# Tuning a minibinder against a putative gamma-glutamylcyclotransferase

The target was a putative gamma-glutamylcyclotransferase from Pelagibacterium. The site was made up mostly of loops, with a strand and a helical stretch alongside them.

Target sequence: MNRVDVSLFAYGTLRDREILEGVLGRAVPAAHLRDARADGWRTVYYPQRLYPALVGGGSKACGTLISGLDGTDIARLDEFEGDEYRLGPIAVTTEDGTLMAQTYFPTGEIGPNAPLWSFETWTRLHKPATIARYRAENFQ

Starting minibinder, 90 residues: EEEESEELVVNDEGNVYIYDEELGLMLALDENGNANLLGQEGYSKELRKELKKKVKEFKKEIAGMSEEEKKEKLREFFKELAAIVEAASQ

Modelled complex:
């Protein structure tokens, strides 16, 4: 696993280029970013949070497929996601077809009434405060 | 005062919510009329427990109310929650 390049399906805040590159500590080439979706899933608010969780039972969850991730990248992503998420496999679809990728699934319980989360809404309402918080944590 | 950075937004899925960016707090009424409290990053465990208790009581209070009554109560309840959060930050 660690020696094979990893593709990550990002459905939440990691879709933001500033957050993604801040977490990885490096630039990500545009060639490594592709529009993707996960059919049969939905993206909702994580309970008591402003960031999302991916859960089953929806028509689709929109996201970005991030390729070319190595073991150092995954270690940084694991640290960023913490214990509220766990990496696991998911089928995703890009313009070139369907493939198996990795994504961060919630480890906590997500209720059936969790409101839908969208990247566009997050960008408009929540991103400024989120960026400020992540920058403070990154200067550790 | 909570003028102020409050925002009421209806999305495509019919959710209605009030968000205070300064507090990092959002209260959402979902498509089924259930209230959900979101945000709370950085809040103490005791504050989160108190807010959870208040939301549970609020859900019982609004059960059976009309959609319009729930929306009116939501705004007043959010002011109550914001006051609790502001008091706890001292």
């Amino acid at each position: 696993m660690n020696r094979v390049d990893v593709s990550l399906f990002a459905y939440g805040t990691l879709r933001d280029r500033e957050i993604l590159e801040g977490v990885l500590g490096r630039a990500v080439p545009a060639a490594h970013l592709r529009d993707a979706r996960a059919d049969g899933w939905r993206t909702v608010y994580y309970p008591q949070r402003l960031y999302p969780a991916l859960v089953g039972g929806g028509s689709k969850a929109c996201g970005t497929l991030i390729s070319g991730l190595d073991g150092t990248d995954i270690a940084r992503l694991d640290e960023f996601e913490g214990d509220e998420y766990r990496l696991g496999p998911i089928a995703v679809t890009t313009e070139d077809g369907t493939l198996m990728a990795q994504t961060y699934f919630p480890t906590g319980e997500i209720g059936p009434n969790a409101p839908l989360w969208s990247f566009e809404t997050w960008t408009r309402l929540h991103k400024p405060a989120t960026i400020a918080r992540y920058r403070a944590e990154n200067f550790q | 005062e909570e003028e102020e950075s409050e925002e009421l937004v209806v999305n495509d899925e019919g959710n209605v919510y009030i968000y205070d960016e300064e507090l990092g707090l959002m209260l959402a009424l979902d498509e089924n009329g259930n209230a959900n409290l979101l945000g709370q990053e950085g809040y103490s465990k005791e504050l989160r427990k108190e807010l959870k208790k208040k939301v549970k009581e609020f859900k019982k209070e609004i059960a059976g109310m009309s959609e319009e009554e729930k929306k009116e109560k939501l705004r007043e309840f959010f002011k109550e929650l914001a006051a609790i959060v502001e008091a706890a930050s001292q």

All binding outcomes here were computed from predicted structures, and nothing was measured.

The binder initially laid its sheet against the site. Its Y17 and Y19 rested on target L125, with Y19 also reaching target L50 and H126 and hydrogen bonding to the L125 backbone. Binder M26 and L38 covered target Y45, while binder E13 and N36 met target L116 and P115, respectively. In the loop after strand 4, binder G39 shared a backbone hydrogen bond with target R49, and binder E41 formed a salt bridge with target R133.

Every mutation below was in the binder, and each mutant was built from and compared with the running best.

## The sheet face and its edges

The predicted effect of G24W+A28H+L37S on affinity was detrimental. The original residues had only brushed target L50, P115 and Q48, respectively, and the mutant could not be placed reliably. Larger side chains on strand 3 may have crowded the interface, though L37S could also have contributed.

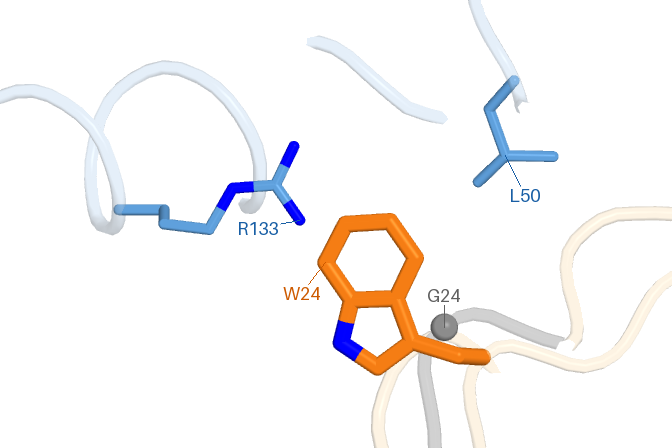
G24W near target L50 and R133, with the old side chain in gray, the new one in orange and target residues in blue. Each close-up shows one of several predicted models, with close polar atoms joined by dashes; the description keeps to bonds found in a majority of the models.

When Y17F+D30I+E41A was modeled, the complex was destabilized. Binder Y17 lost its hydroxyl, D30 had been only marginally close to target N113, and alanine could not replace E41 in the salt bridge to target R133. No dependable binding mode emerged to show which change mattered.

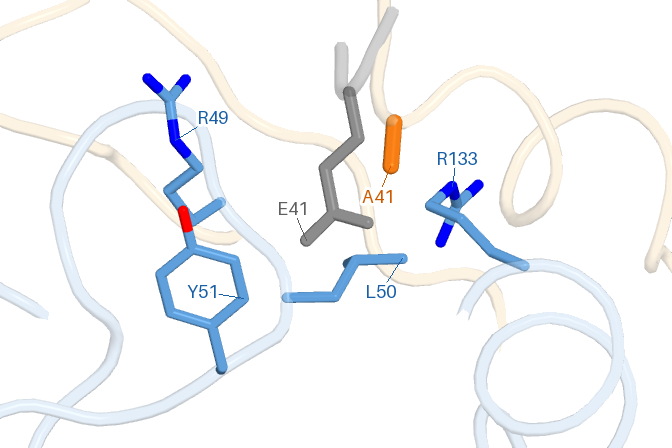
E41A laid onto the earlier pose, with target R49, L50, Y51 and R133.

Y19F+L38V+E41A was evaluated next and was predicted to bind more weakly than the running best. It removed the hydroxyl near target L125, shortened the side chain over target Y45 and dropped the charge facing target R133. Any of these might explain why its position became uncertain.

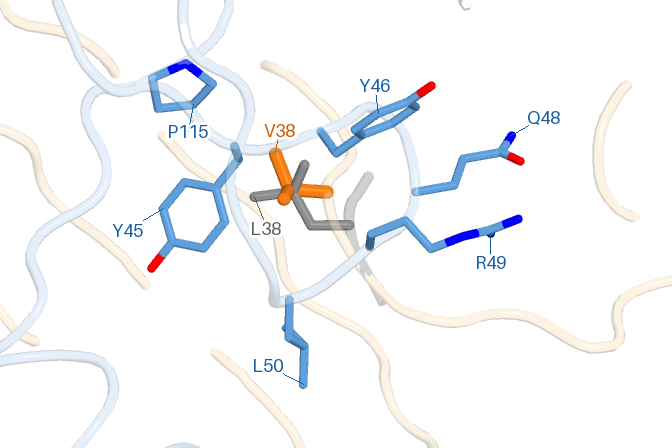
L38V among target Y45, Q48, R49 and L50.

Had the binder taken on E7Y+Y17F+Y19W, the expected result would have been a loss of binding. Binder E7 had no persistent partner, but both original tyrosines lay against target L125. Tryptophan is bulkier and cannot reproduce tyrosine's hydrogen-bond geometry, a plausible problem that the unreliable model could not confirm.

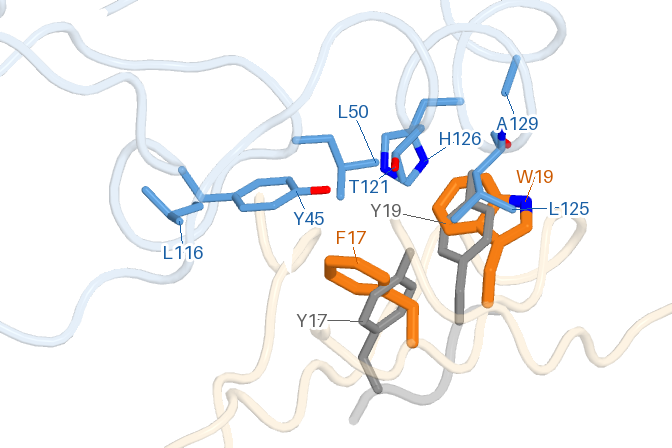
Y19W and Y17F with target Y45, L50, L125 and H126.

For N15V+G24I+E41Y, the computed effect on affinity was unfavorable. Binder N15 had skimmed target P115 and L116, G24 had skimmed target L50, and tyrosine lacked E41's charge for target R133. The mutant found no convincing orientation, and the starting design remained the running best.

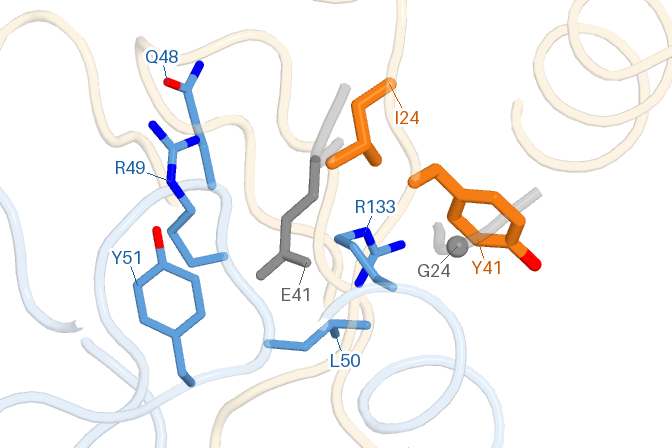
E41Y and G24I laid onto the earlier pose, near target R49, L50 and R133.

## The loop after strand 4 and the neighboring strands

When Q40I was modeled, the complex was greatly stabilized, and this mutant became the running best. Glutamine had hardly reached target Q48, whereas isoleucine lay against it and the two residues hydrogen bonded through their backbones. Binder Y17 also moved from target L125 to target Y45 and the L116 backbone, and binder A28 settled onto target P115. Since the new bond at position 40 used main-chain atoms, the substitution probably helped by changing how the loop sat.

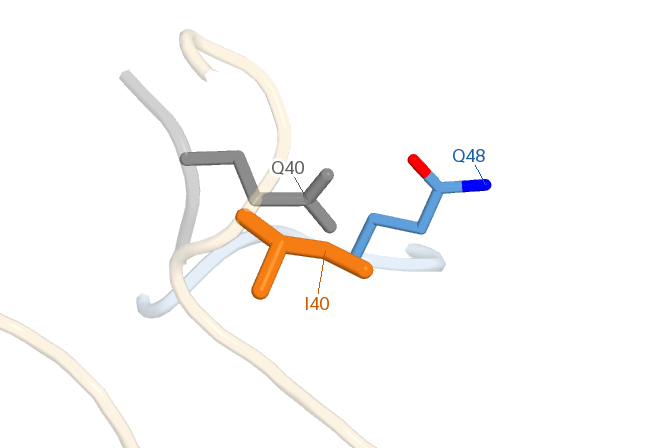
Q40I beside target Q48.

On evaluation, Y19D+M26V+N34I was predicted to bind far more weakly than the running best, and in a different orientation. Binder position 19 left target L125 and H126 for Q48. Binder V26 kept target Y45 but exchanged L50 for P115, and binder I34 lost hold of target N113. A short, charged aspartate was probably a poor substitute for a ring lying on leucine, although it was not tested alone.

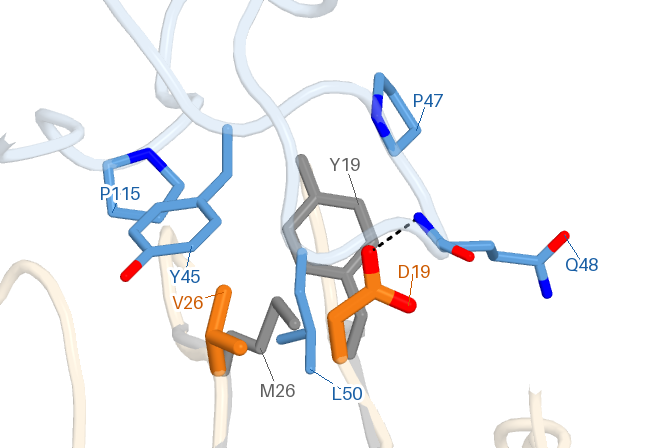
M26V and Y19D with target Y45, Q48, L50 and P115, the old binder laid onto the new pose.

Adopting G24Q+L37I+I40Q would have brought a large predicted loss of binding. Binder G24 and L37 had made only glancing contacts, while I40 had held target Q48. The mutant had no trustworthy placement, and undoing Q40I was the likeliest cause, given that mutation's effect on its own.

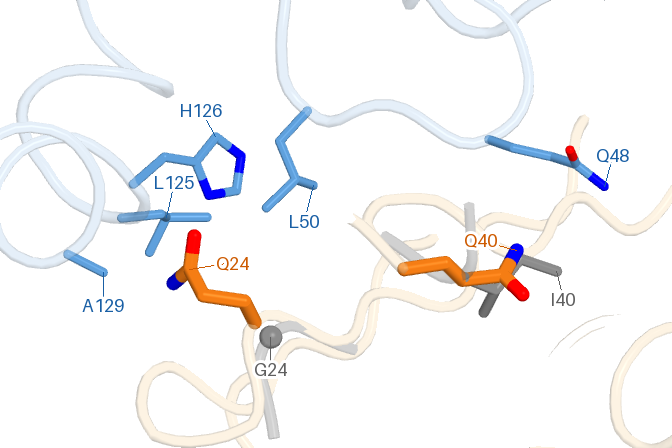
G24Q and I40Q with target Q48, L50, H126 and A129.

The expected effect of E7D+N11E+G39N+E41N was strongly detrimental. Binder E7 and N11 had been peripheral, but G39 and E41 had both bonded to the backbone of target Q48. Glycine allows backbone angles that most residues disfavor, so replacing it may have distorted the loop. The modeled complex was too uncertain to check this.

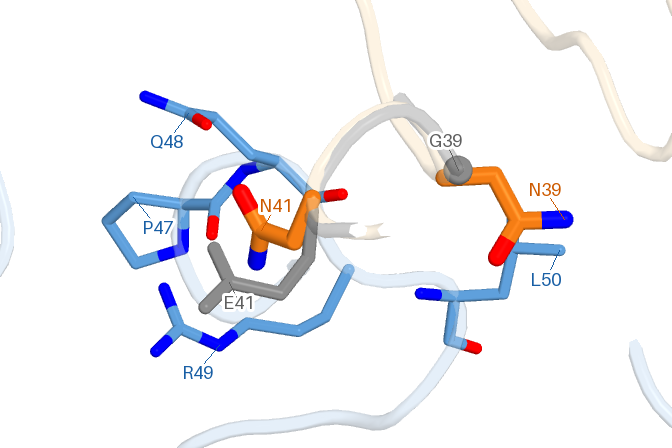
G39N and E41N laid onto the earlier pose, beside target P47, Q48, R49 and L50.

Modeling V9W+Y19V+E21D+M26R left the complex severely destabilized, with no clear binding mode. Binder V9 and E21 had sat at the rim, whereas Y19 had covered target L125 and H126, and M26 had covered target Y45 and L50. Removing the ring and putting a charge into that largely nonpolar patch were the main suspects.

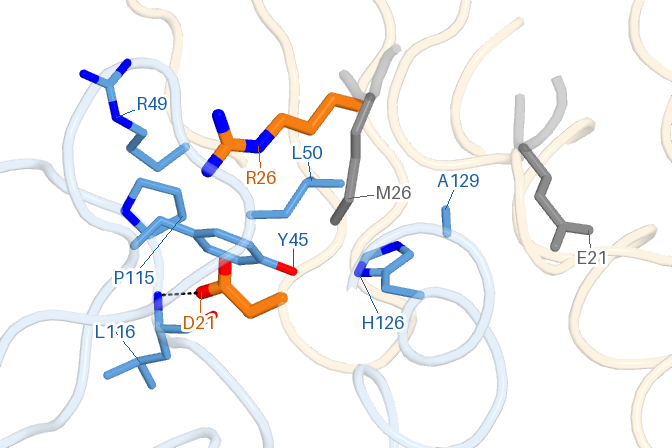
M26R and E21D with target Y45, L50, H126 and A129.

## The binder's first helix and strand 2

K52E, evaluated alone, was predicted to bind about as strongly as the running best and was not kept. The lysine on helix 1 had grazed target Q48, and glutamate hydrogen bonded to it. Such a bond may gain little when it merely replaces bonds to water.

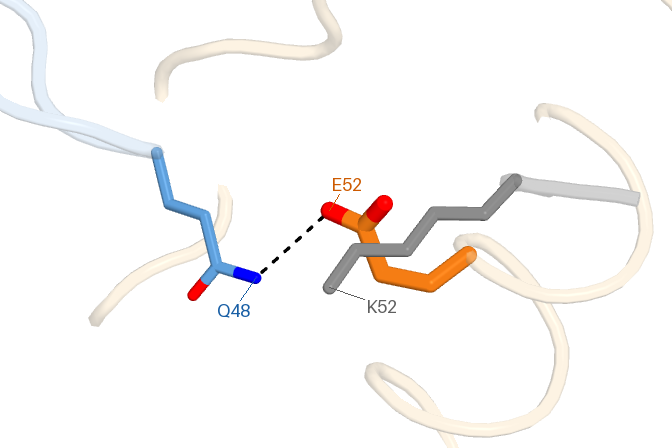
K52E beside target Q48.

Had the binder taken on Y19F, the computed result would have been weaker binding. Phenylalanine still covered target L125 and H126, but binder Y17 slipped from target Y45 and L116 back to L125, and binder N34 left target N113. The hydroxyl may therefore have helped position the sheet, even though the running best showed no steady hydrogen bond from it.

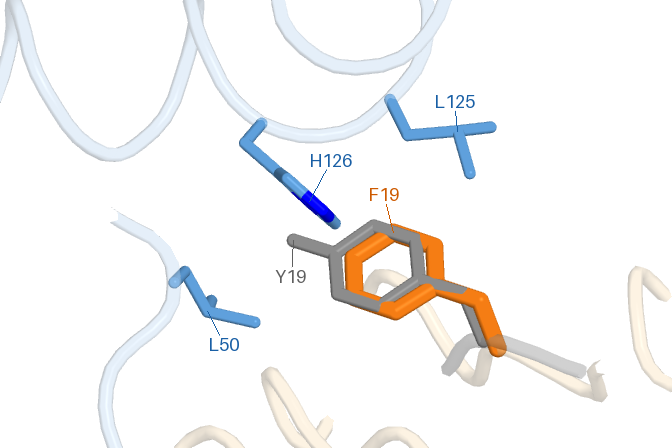
Y19F against target L50, L125 and H126.

## The rim of the sheet

The predicted effect of N11D+E21S+G24Q+N36T was beneficial, and all four mutations were carried forward. Binder Q24 reached target A129, where glycine had offered no side chain. Binder T36 kept target P115 but lost asparagine's bond to the N113 backbone. Binder D11 and S21 gave up faint contacts, and E13 left target L116. The new A129 contact may have helped, but no mutation was isolated.

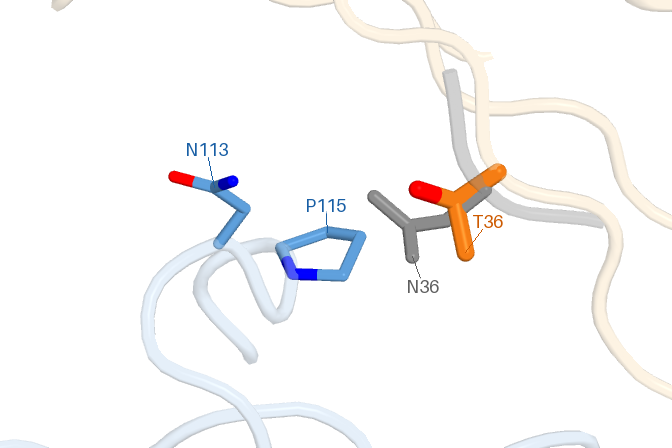
N36T near target N113 and P115.

When L8M+E31A+K52E was modeled, the complex was stabilized, making this the running best. Binder positions 8 and 31 had no lasting target contact before or after, and position 52 stayed at the fringe of target Q48. The contacts did not explain the gain, and K52E alone had been neutral in an earlier background.

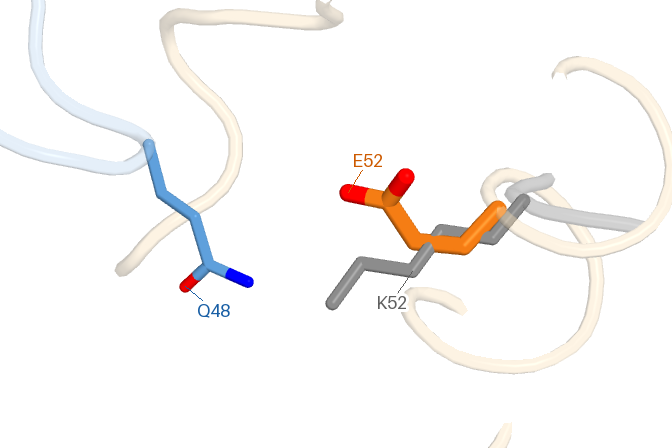
K52E and its target neighbor Q48.

E1Q+E6I+Y17L was evaluated, predicted to bind more strongly than the running best, and kept. Binder positions 1 and 6 stayed off the interface. Leucine gave up binder Y17's bond to the target L116 backbone and only lightly met target Y45 and T121. Meanwhile binder D12 bonded to target S118, despite approaching the like-charged target E120, and binder E13 regained target L116 as binder E7 and V9 left target L125. This suggested that the sheet edge had resettled.

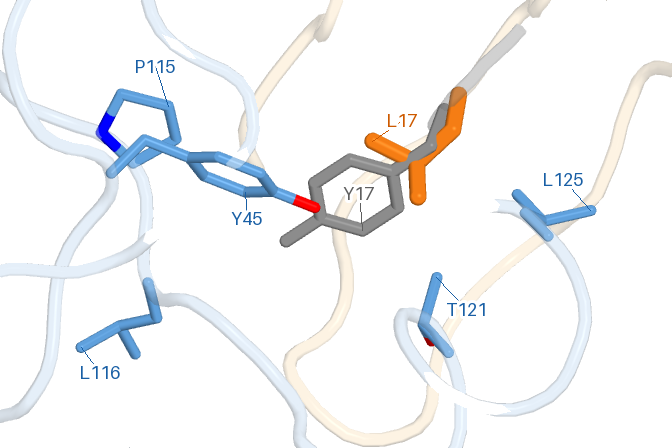
Y17L among target Y45, L116, T121 and L125.

## Around target Q48 and across the sheet

Taking on L38A+I40V+R48K would have meant a predicted loss of binding. Alanine scarcely reached target Y45's neighbors Q48, R49 and L50, whereas leucine had fitted against Y45, Q48 and R49. Binder V40 preserved the loop contacts and binder K48 added a bond to target Q48, but binder D12 and Y19 lost their hydrogen bonds to the target. A gap at position 38 was a plausible cause, and new contacts with target L125 and L50 did not compensate.

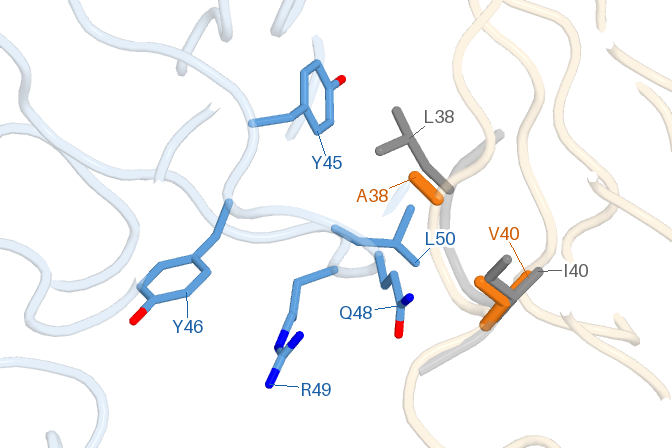
L38A and I40V with target Y45, Q48, R49 and L50.

I40H had essentially no expected effect on affinity, so isoleucine stayed. Histidine kept both the backbone bond and the close fit with target Q48, while contacts elsewhere were traded. Position 40 thus did not seem to require an aliphatic or branched side chain, provided the loop stayed paired.

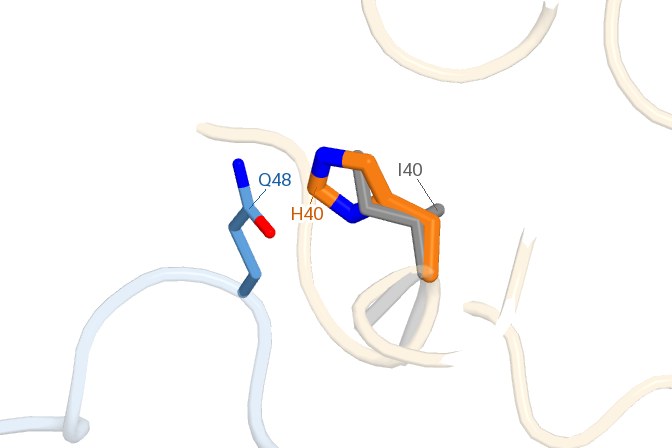
I40H beside target Q48.

When Y19N+N34H+L37K was modeled, the complex was greatly destabilized and had no reliable arrangement. Binder Y19 had been both lying on and hydrogen bonding to target L125 and H126, while N34 had met target N113 and L37 had brushed target Q48. Asparagine was probably too short to replace tyrosine, though the other mutations may have shared the blame.

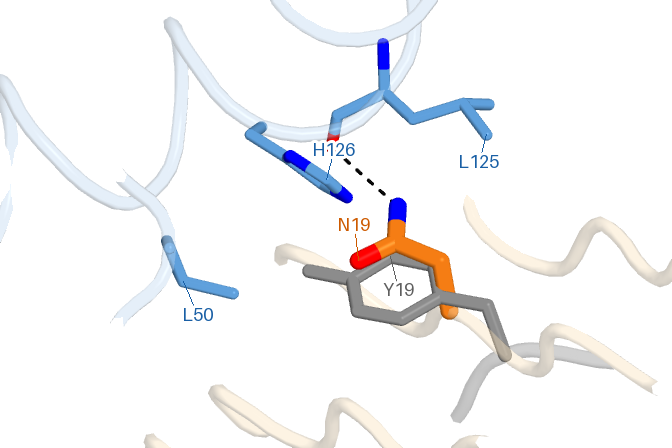
Y19N with target L50, L125 and H126.

## The whole interface

The best design came from the E1Q+E6I+Y17L mutant and was predicted to bind far better than the start, with a confidently modeled interface. In full, it carried E1Q+E6I+L8M+N11D+Y17L+E21S+G24Q+E31A+N36T+Q40I+K52E.

Final sequence: QEEESIEMVVDDEGNVLIYDSELQLMLALDANGNATLLGIEGYSKELRKELEKKVKEFKKEIAGMSEEEKKEKLREFFKELAAIVEAASQ

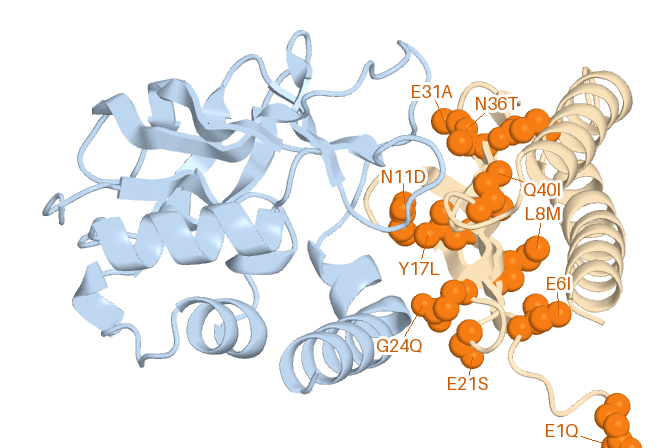
The final complex, with the target in pale blue, the binder in pale orange and side chains that differ from the start as orange spheres.

The predictions favored a binder loop at positions 39 to 41 that paired its backbone with target Q48. Isoleucine or histidine at 40 supported this, and glutamine did much worse than isoleucine. Glycine at 39 and glutamate at 41 looked worth keeping, although they were changed only alongside other residues.

On the binder's sheet, the models favored tyrosine at 19, with both its ring and its hydroxyl, against target L125 and H126. Every mutant that replaced it fared worse, including Y19F alone. Sizeable nonpolar side chains, M26 and L38, appeared to suit the patch around target Y45, on evidence from combined mutations. The surrounding positions were more forgiving, accepting leucine at 17, glutamine at 24 and threonine at 36.

The predictions argued against replacing binder Y19, shrinking or charging the nonpolar center, and disturbing the paired loop. They also gave little reason to expect tighter binding simply from an extra hydrogen bond at the rim.